# A minibinder and its variants against a Mycobacteriales methyltransferase

The target was a class I SAM-dependent methyltransferase from Mycobacteriales, possibly a single domain of it.

Target sequence: PVDRIVSIGAFEPFRRHSYQAFFDRCRDLLPADGRMLLHSIIAYQRGTLEKMGIPFTEAYVRFAVFIVREIFRGGQLPEPDWVTAPAERAGFGVDQIQPLQSHYARTLDRWSGALAARHDDAVKFASEEVYQRYMKYLTGCADQFRSGRVDVMQFTLVKQG

Starting binder sequence: GVKAVEFEADNGEPFYFFAVRDKDASWKEILEQIKRERPDFDYELEFDKDGDLTYVSREKKKN

Here is the predicted structure of the unmutated complex.
């Protein structure tokens, strides 16, 4: 048995249906009133974006395809209830959900600025094509965090009994 | 202490969560220990003035 669990990047490699097994395992390991901290990238589905008044644009779809094909492969990024529902079914209560969108946008802006400042070195090390691909990744992701289409959320979960 | 616990993803790739044997450590203290215990990953951690995590990234080192 353990006292607490920390999960970072919990669901990027998993399909949604596997989330229940993950939370069931965590619950089995934790004592009564045990706690876990879960950190996950969030991507809102089209229907949710429409309800939020955030346009579901062709440009966003092209960026999402770029990410899946060029940067990260496999998995699904959850909406918040994809995380909380199976957690609650496994017997966790949700103590806190903390969105980190603005922090992530700010950090990615710092990184893209630092990379741009070192353009010549980056091209010498790799290539203009690799530089441009990484810049597109960094600036595009920062834009999606600012727009509200993606988030990173920290979930504090407490085993109920 | 902190130990990584391996869990197999649907695609057969290992996934890890961290089992913590410390009832009293702050989340910040635990996260810093995870960074020390997993030198095979590049963790970047940022905290606000109250000690709450505001940014984390993780990338497995290829060495």
């Amino acid at each position: 048995p353990v006292d607490r669990i920390v999960s970072i990047g919990a669901f990027e490699p998993f399909r949604r249906h596997s989330y229940q097994a993950f939370f069931d395992r965590c619950r089995d390991l934790l004592p009564a009133d045990g706690r876990m901290l879960l950190h996950s990238i969030i991507a809102y589905q089209r229907g949710t974006l429409e309800k939020m008044g955030i346009p579901f644009t062709e440009a966003y779809v092209r960026f999402a395809v770029f990410i899946v094909r060029e940067i990260f492969r496999g998995g699904q990024l959850p909406e918040p209830d994809w995380v909380t529902a199976p957690a609650e079914r496994a017997g966790f209560g949700v103590d806190q959900i903390q969105p980190l969108q603005s922090h992530y946008a700010r950090t990615l802006d710092r990184w893209s600025g630092a990379l741009a400042a070192r353009h010549d070195d980056a091209v010498k090390f790799a290539s203009e094509e690799v530089y441009q691909r990484y810049m597109k990744y960094l600036t595009g992701c920062a834009d999606q965090f600012r727009s509200g289409r993606v988030d990173v959320m920290q979930f504090t979960l407490v085993k109920q009994g | 202490g902190v130990k990584a616990v391996e869990f197999e993803a649907d695609n057969g790739e290992p996934f890890y969560f961290f089992a913590v044997r410390d009832k009293d450590a702050s989340w910040k203290e635990i996260l810093e220990q995870i960074k020390r215990e997993r030198p095979d990953f590049d963790y970047e951690l940022e905290f606000d003035k109250d000690g709450d995590l505001t940014y984390v990234s993780r990338e497995k080192k290829k060495n």

All structures and effects were computed rather than measured, with each outcome drawn from a comparison of predicted interfaces.

## The first strand, its loop and the fourth strand

Changing F to M at position 7, in the binder's first strand, made computed binding go up. The ring had rested against target F14, A21, F22 and R25, and methionine kept all but A21. Nearby, binder D10 gained a backbone hydrogen bond with target P13 and contact with F14, so the flexible side chain may have let the loop settle. This variant became the parent sequence, the basis for subsequent mutations and comparisons.

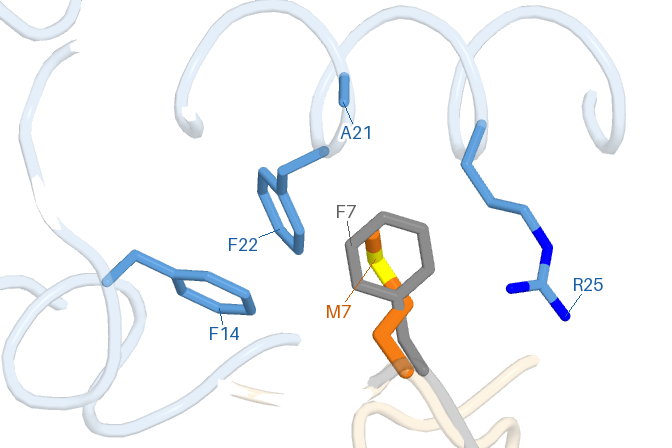
F to M at position 7 beside target F14, A21, F22 and R25, with the old side chain gray, the new one orange and target residues blue. Here and below, any dashes link polar atoms that lie close in one sampled model; the text follows the consensus of the predictions, so the two can differ.

T to V at position 54, in the fourth strand, was predicted to be tolerated. Both similarly shaped residues touched target H103, suggesting that the threonine hydroxyl mattered little. Binder E46 lost its hydrogen bond to target T107 without evident cost, and the parent sequence kept T54.

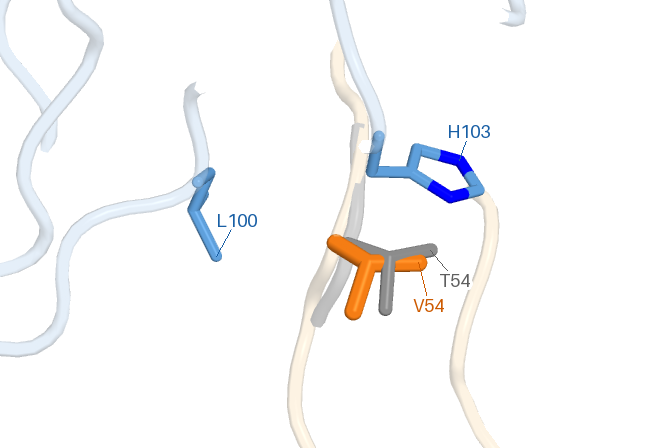
T to V at position 54, with target L100 and H103.

Computed binding went down with D to I at position 10. This loop aspartate had hydrogen bonded to target S18 and the backbones of P13 and R15, whereas isoleucine lay against target A21 and F22. Neighboring binder residues found new polar partners, but these apparently could not replace the aspartate's anchoring. D10 stayed.

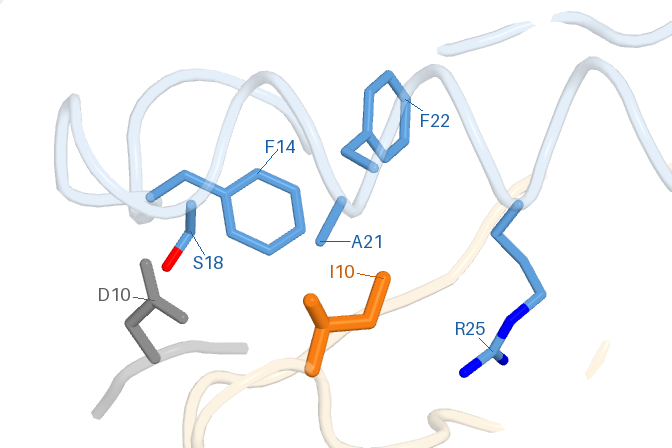
D to I at position 10 near target F14, S18, A21, F22 and R25, with the old binder overlaid on the new pose.

## The helix and the loop before it

K to Q at position 23 was predicted to be damaging and was not kept. The loop residue still touched target D3 and added a backbone hydrogen bond to R4, while binder W27 lost contact with target R35. Removing a positive charge beside the acidic D3 may have contributed.

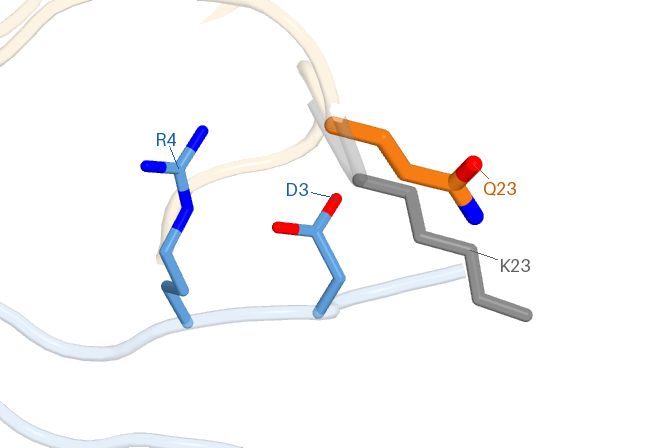
K to Q at position 23, with target D3 and R4.

With W to Q at position 27, in the helix, computed binding went down sharply. Tryptophan had spanned target R4, V6, R35, M36 and L37, and without it the binder could not be placed reliably. A smaller, polar side chain probably could not cover that broad patch, so W27 remained.

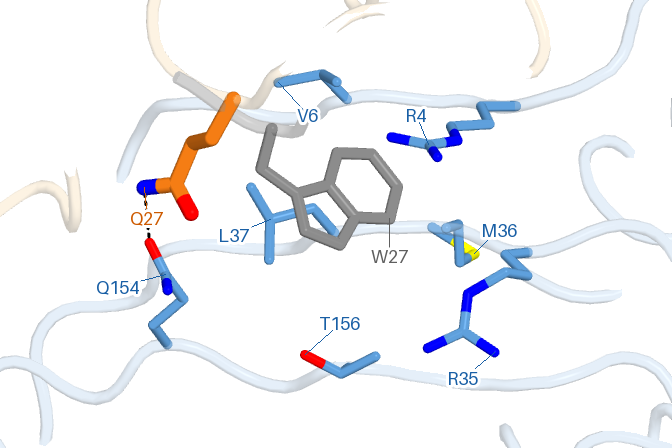
W to Q at position 27, with target R4, V6, R35, M36, L37, Q154 and T156.

R to L at position 21 sent computed binding down. This loop position traded contact with target P1 for V2. Binder D22 also lost its backbone hydrogen bond to target D3, and binder W27 lost target R4 and R35, suggesting a disturbance that spread into the helix. The parent sequence retained R21.

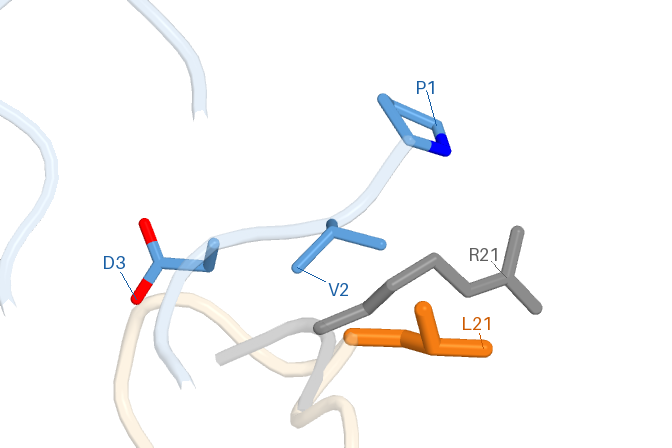
R to L at position 21, with target P1, V2 and D3.

## Around target P13, V6 and I8

A to D at position 9, in the first strand, was predicted to be advantageous and entered the parent sequence. Alanine had touched only target P13, while aspartate also reached F14. In the binder's helix, W27 gained target T156 and L31 gained target L37, although binder V20 stopped packing against target R4. The benefit may have reflected this wider adjustment more than the added charge.

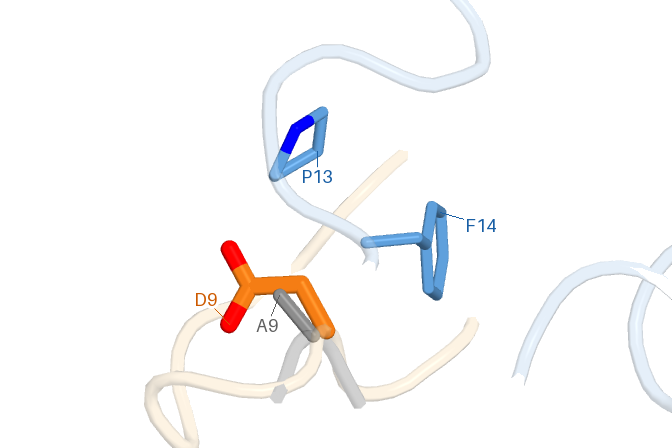
A to D at position 9, with target P13 and F14.

Computed binding went far down after I to F at position 34. The helix isoleucine had sat against target V6, but phenylalanine made no lasting target contact, and binder A25 lost its backbone hydrogen bond to target R4. The ring was probably too bulky for the space, and I34 stayed.

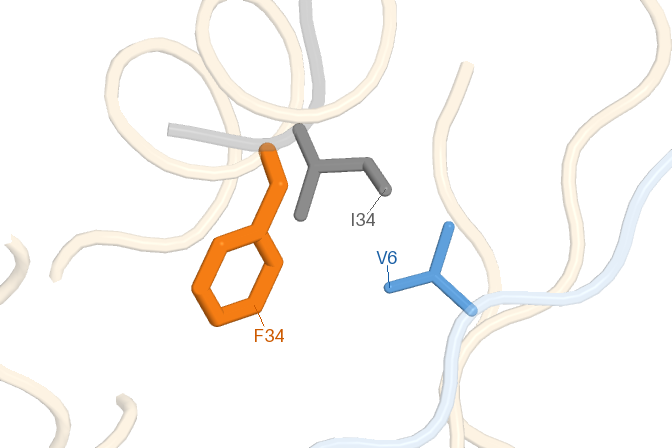
I to F at position 34, with target V6.

F to I at position 18, in the second strand, was predicted to be severely damaging and was dropped. Its backbone hydrogen bond with target V6 survived, while binder D9 lost target F14 and binder L31 lost target L37. These small changes did not explain so large an effect, though the ring may have supported the binder's own core.

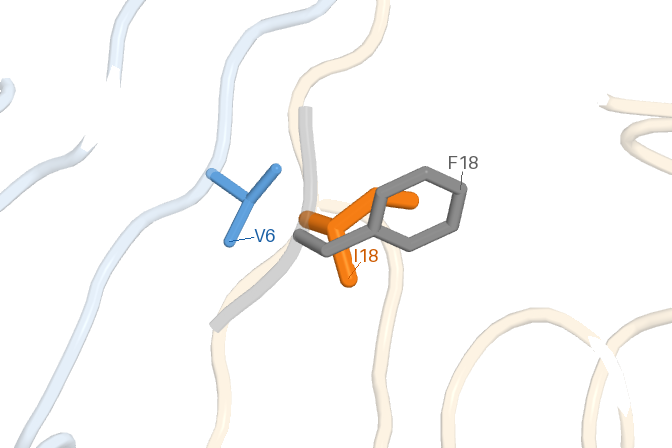
F to I at position 18, with target V6.

R to I at position 58, in the fourth strand, made computed binding go up. Arginine had touched target I8 and hydrogen bonded to its backbone, whereas isoleucine kept only the packing. A few contacts elsewhere also disappeared, so the gain was not a matter of touching more. A compact hydrocarbon plausibly suited the nonpolar I8 better than a charged group did, and I58 was carried forward.

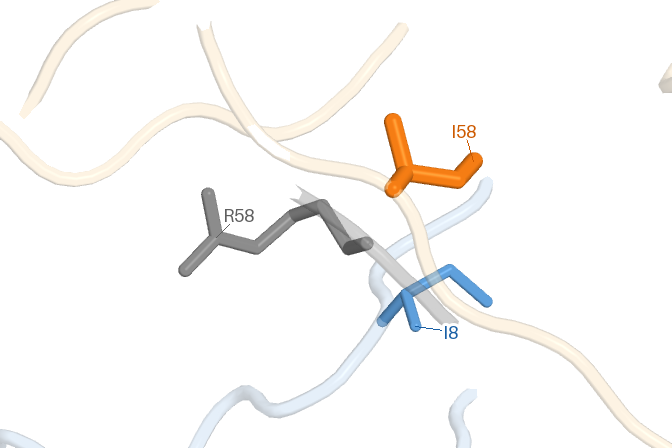
R to I at position 58, with target I8.

## The fourth strand region and the helix face

Computed binding held steady with D to N at position 52. Neither loop residue contacted the target consistently, which probably made the charge unimportant. Binder L53 gained a backbone hydrogen bond to target Q154, but the parent sequence was left unchanged.

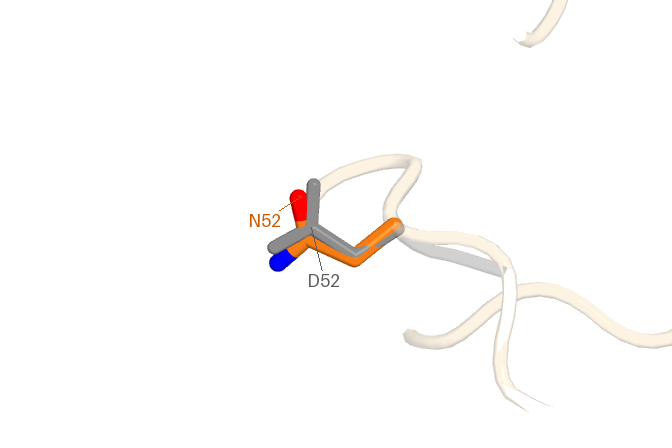
D to N at position 52, with no target residue near enough to show.

I to D at position 34 was predicted to be highly damaging. Where isoleucine had met target V6, aspartate left the binder without a dependable placement, probably because burying a charge there was costly. Together with the phenylalanine variant, this suggested that both shape and hydrophobicity mattered. I34 was retained.

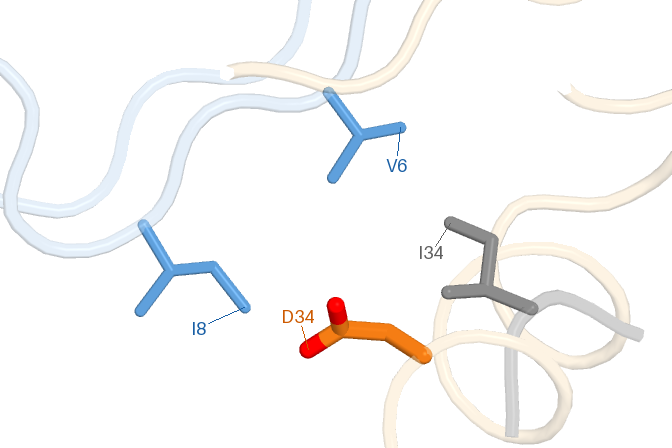
I to D at position 34, with target V6 and I8.

A helical turn away, I to Y at position 30 drove computed binding steeply down. Tyrosine still touched target R4, but binder F15 lost target G9 and P13, and binder D22 lost its backbone hydrogen bond to target D3. The larger ring may have shifted the binder enough to loosen distant contacts. The mutation was discarded.

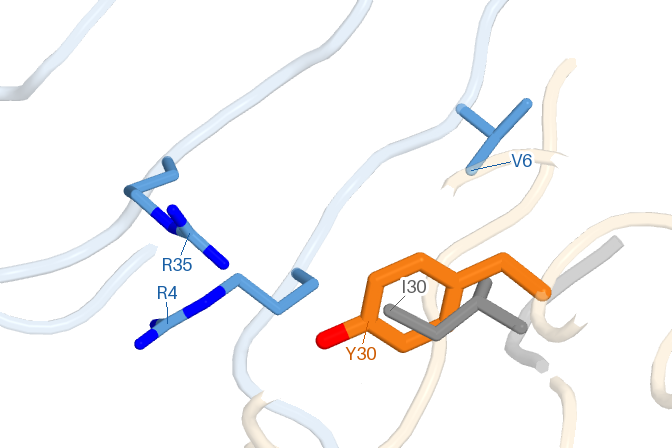
I to Y at position 30, with target R4, V6 and R35.

Y to K at position 55 was predicted to be damaging. From the fourth strand, tyrosine had contacted target Y104, T107 and W111, while lysine reached only W111. A broad ring seemed to match this aromatic helix surface better than a thin, charged chain, and Y55 stayed.

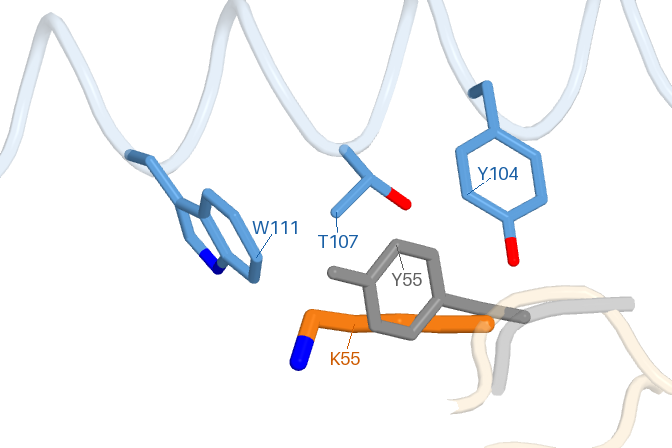
Y to K at position 55, with target Y104, T107 and W111.

## From the target's N terminus to its P13 loop

Computed binding went down when A to M at position 19 was paired with R to K at position 21. Methionine, in the second strand, kept target V2 and reached L29, which binder V5 no longer touched. Lysine rested on target P1 without arginine's hydrogen bond to its backbone. Either crowding or the missing bond could have been responsible, and neither mutation was kept.

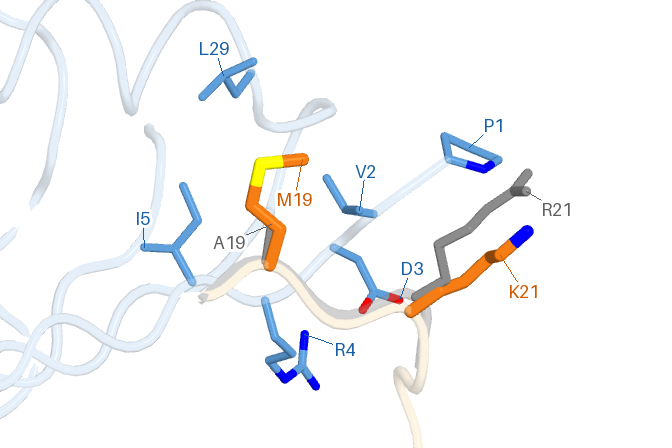
A to M at position 19 and R to K at position 21, with target P1 through I5 and L29.

D to G at position 9 was predicted to be tolerated. Glycine only grazed target P13 and F14, but binder M7 regained target F14 and binder F15 regained target F22, perhaps compensating. The aspartate side chain therefore looked dispensable, although it remained in the parent sequence.

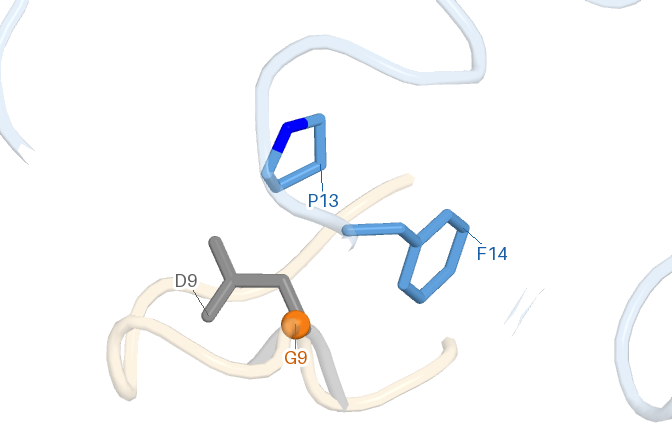
D to G at position 9, with target P13 and F14.

Combining D to A at position 9 with V to G at position 56 sent computed binding up, and both mutations were adopted. Alanine kept target P13 but lost F14, while glycine gave up target I8 and H39 and preserved the backbone hydrogen bond to Y104. Binder L31 gained target V6, and binder E46 and L53 formed hydrogen bonds to target T107 and Q154, respectively. Smaller side chains may have allowed closer seating, but neither mutation could be credited alone.

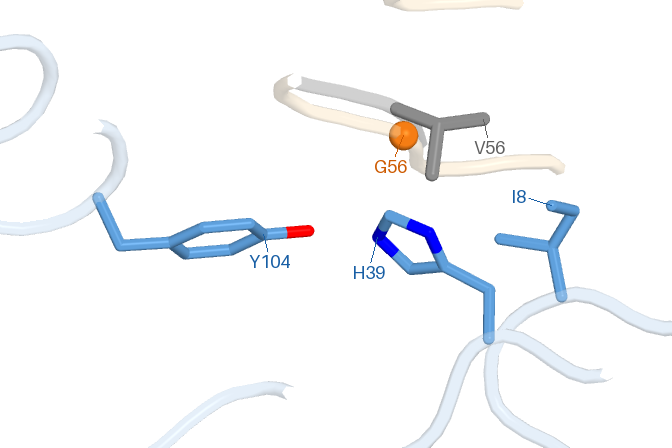
V to G at position 56, with target I8, H39 and Y104.

## Around target D3 and R4

I to E at position 30 was predicted to be very damaging. Isoleucine had lain against target R4, and although glutamate could in principle pair with arginine, no reliable complex emerged. As the tyrosine variant had also suggested, this site seemed to need a moderately sized nonpolar residue. I30 stayed.

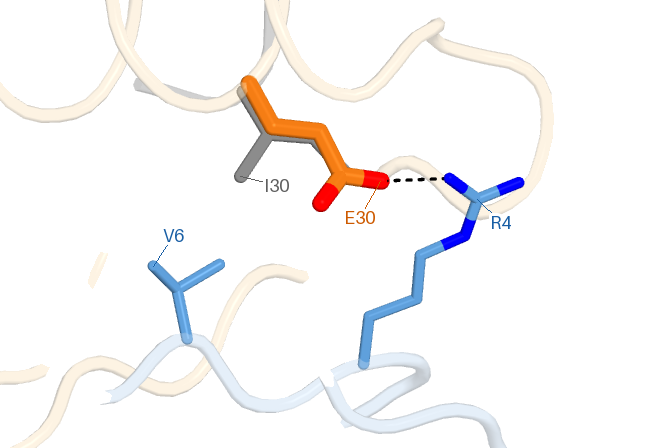
I to E at position 30, with target R4 and V6.

A to G at position 19 together with K to H at position 23 left computed binding about level. Glycine merely brushed target V2, R4 and I5. Histidine lost lysine's salt bridge to target D33 but added hydrogen bonds to D3, so gains and losses may have balanced. The parent sequence did not change.

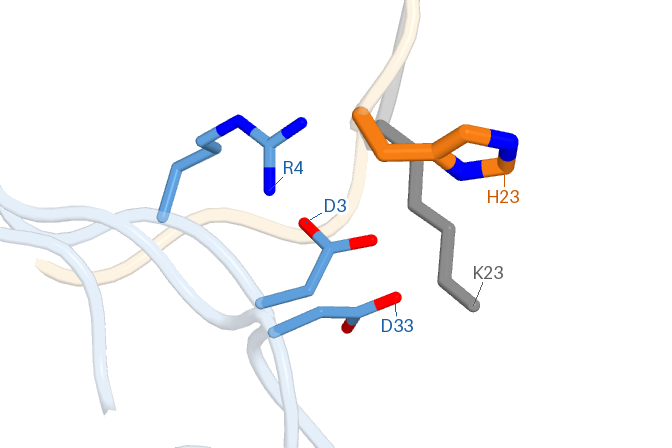
K to H at position 23, with target D3, R4 and D33.

## The whole interface

The best design was the variant that restored A9 and introduced G56. It differed from the start by F to M at position 7, V to G at position 56 and R to I at position 58, and its computed binding was far higher.

Final binder sequence: GVKAVEMEADNGEPFYFFAVRDKDASWKEILEQIKRERPDFDYELEFDKDGDLTYGSIEKKKN

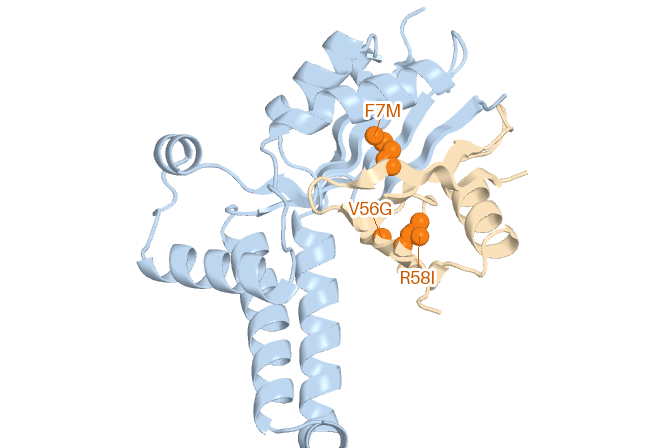
The final complex, with the target pale blue, the binder pale orange and side chains that differ from the start as orange spheres.

The predictions favored a binder that paired its second strand with the target's backbone, joining binder F18 to target V6 and binder V20 to target D3 and R4. Alongside, binder F15 and F17, which were never varied, covered the hydrophobic surface around target F22, with methionine preferred to phenylalanine at position 7. The binder's helix did best with the broad ring of W27 and the branched, nonpolar I30 and I34 facing target R4 and V6. Its fourth strand favored aromatic Y55 against the target helix and nonpolar I58 against target I8, with glycine at position 56 supported only as part of a pair.

At the edges, the predictions favored polar binder residues: D10 for its hydrogen bonds, and R21 and K23 near the target's N terminus. Positions 9, 52 and 54 accepted the alternatives tried. The mutations most worth avoiding, by prediction, were acidic or aromatic residues at positions 30 and 34 and loss of the rings at 18 and 27, followed by a hydrophobic residue at 10 or lysine at 55.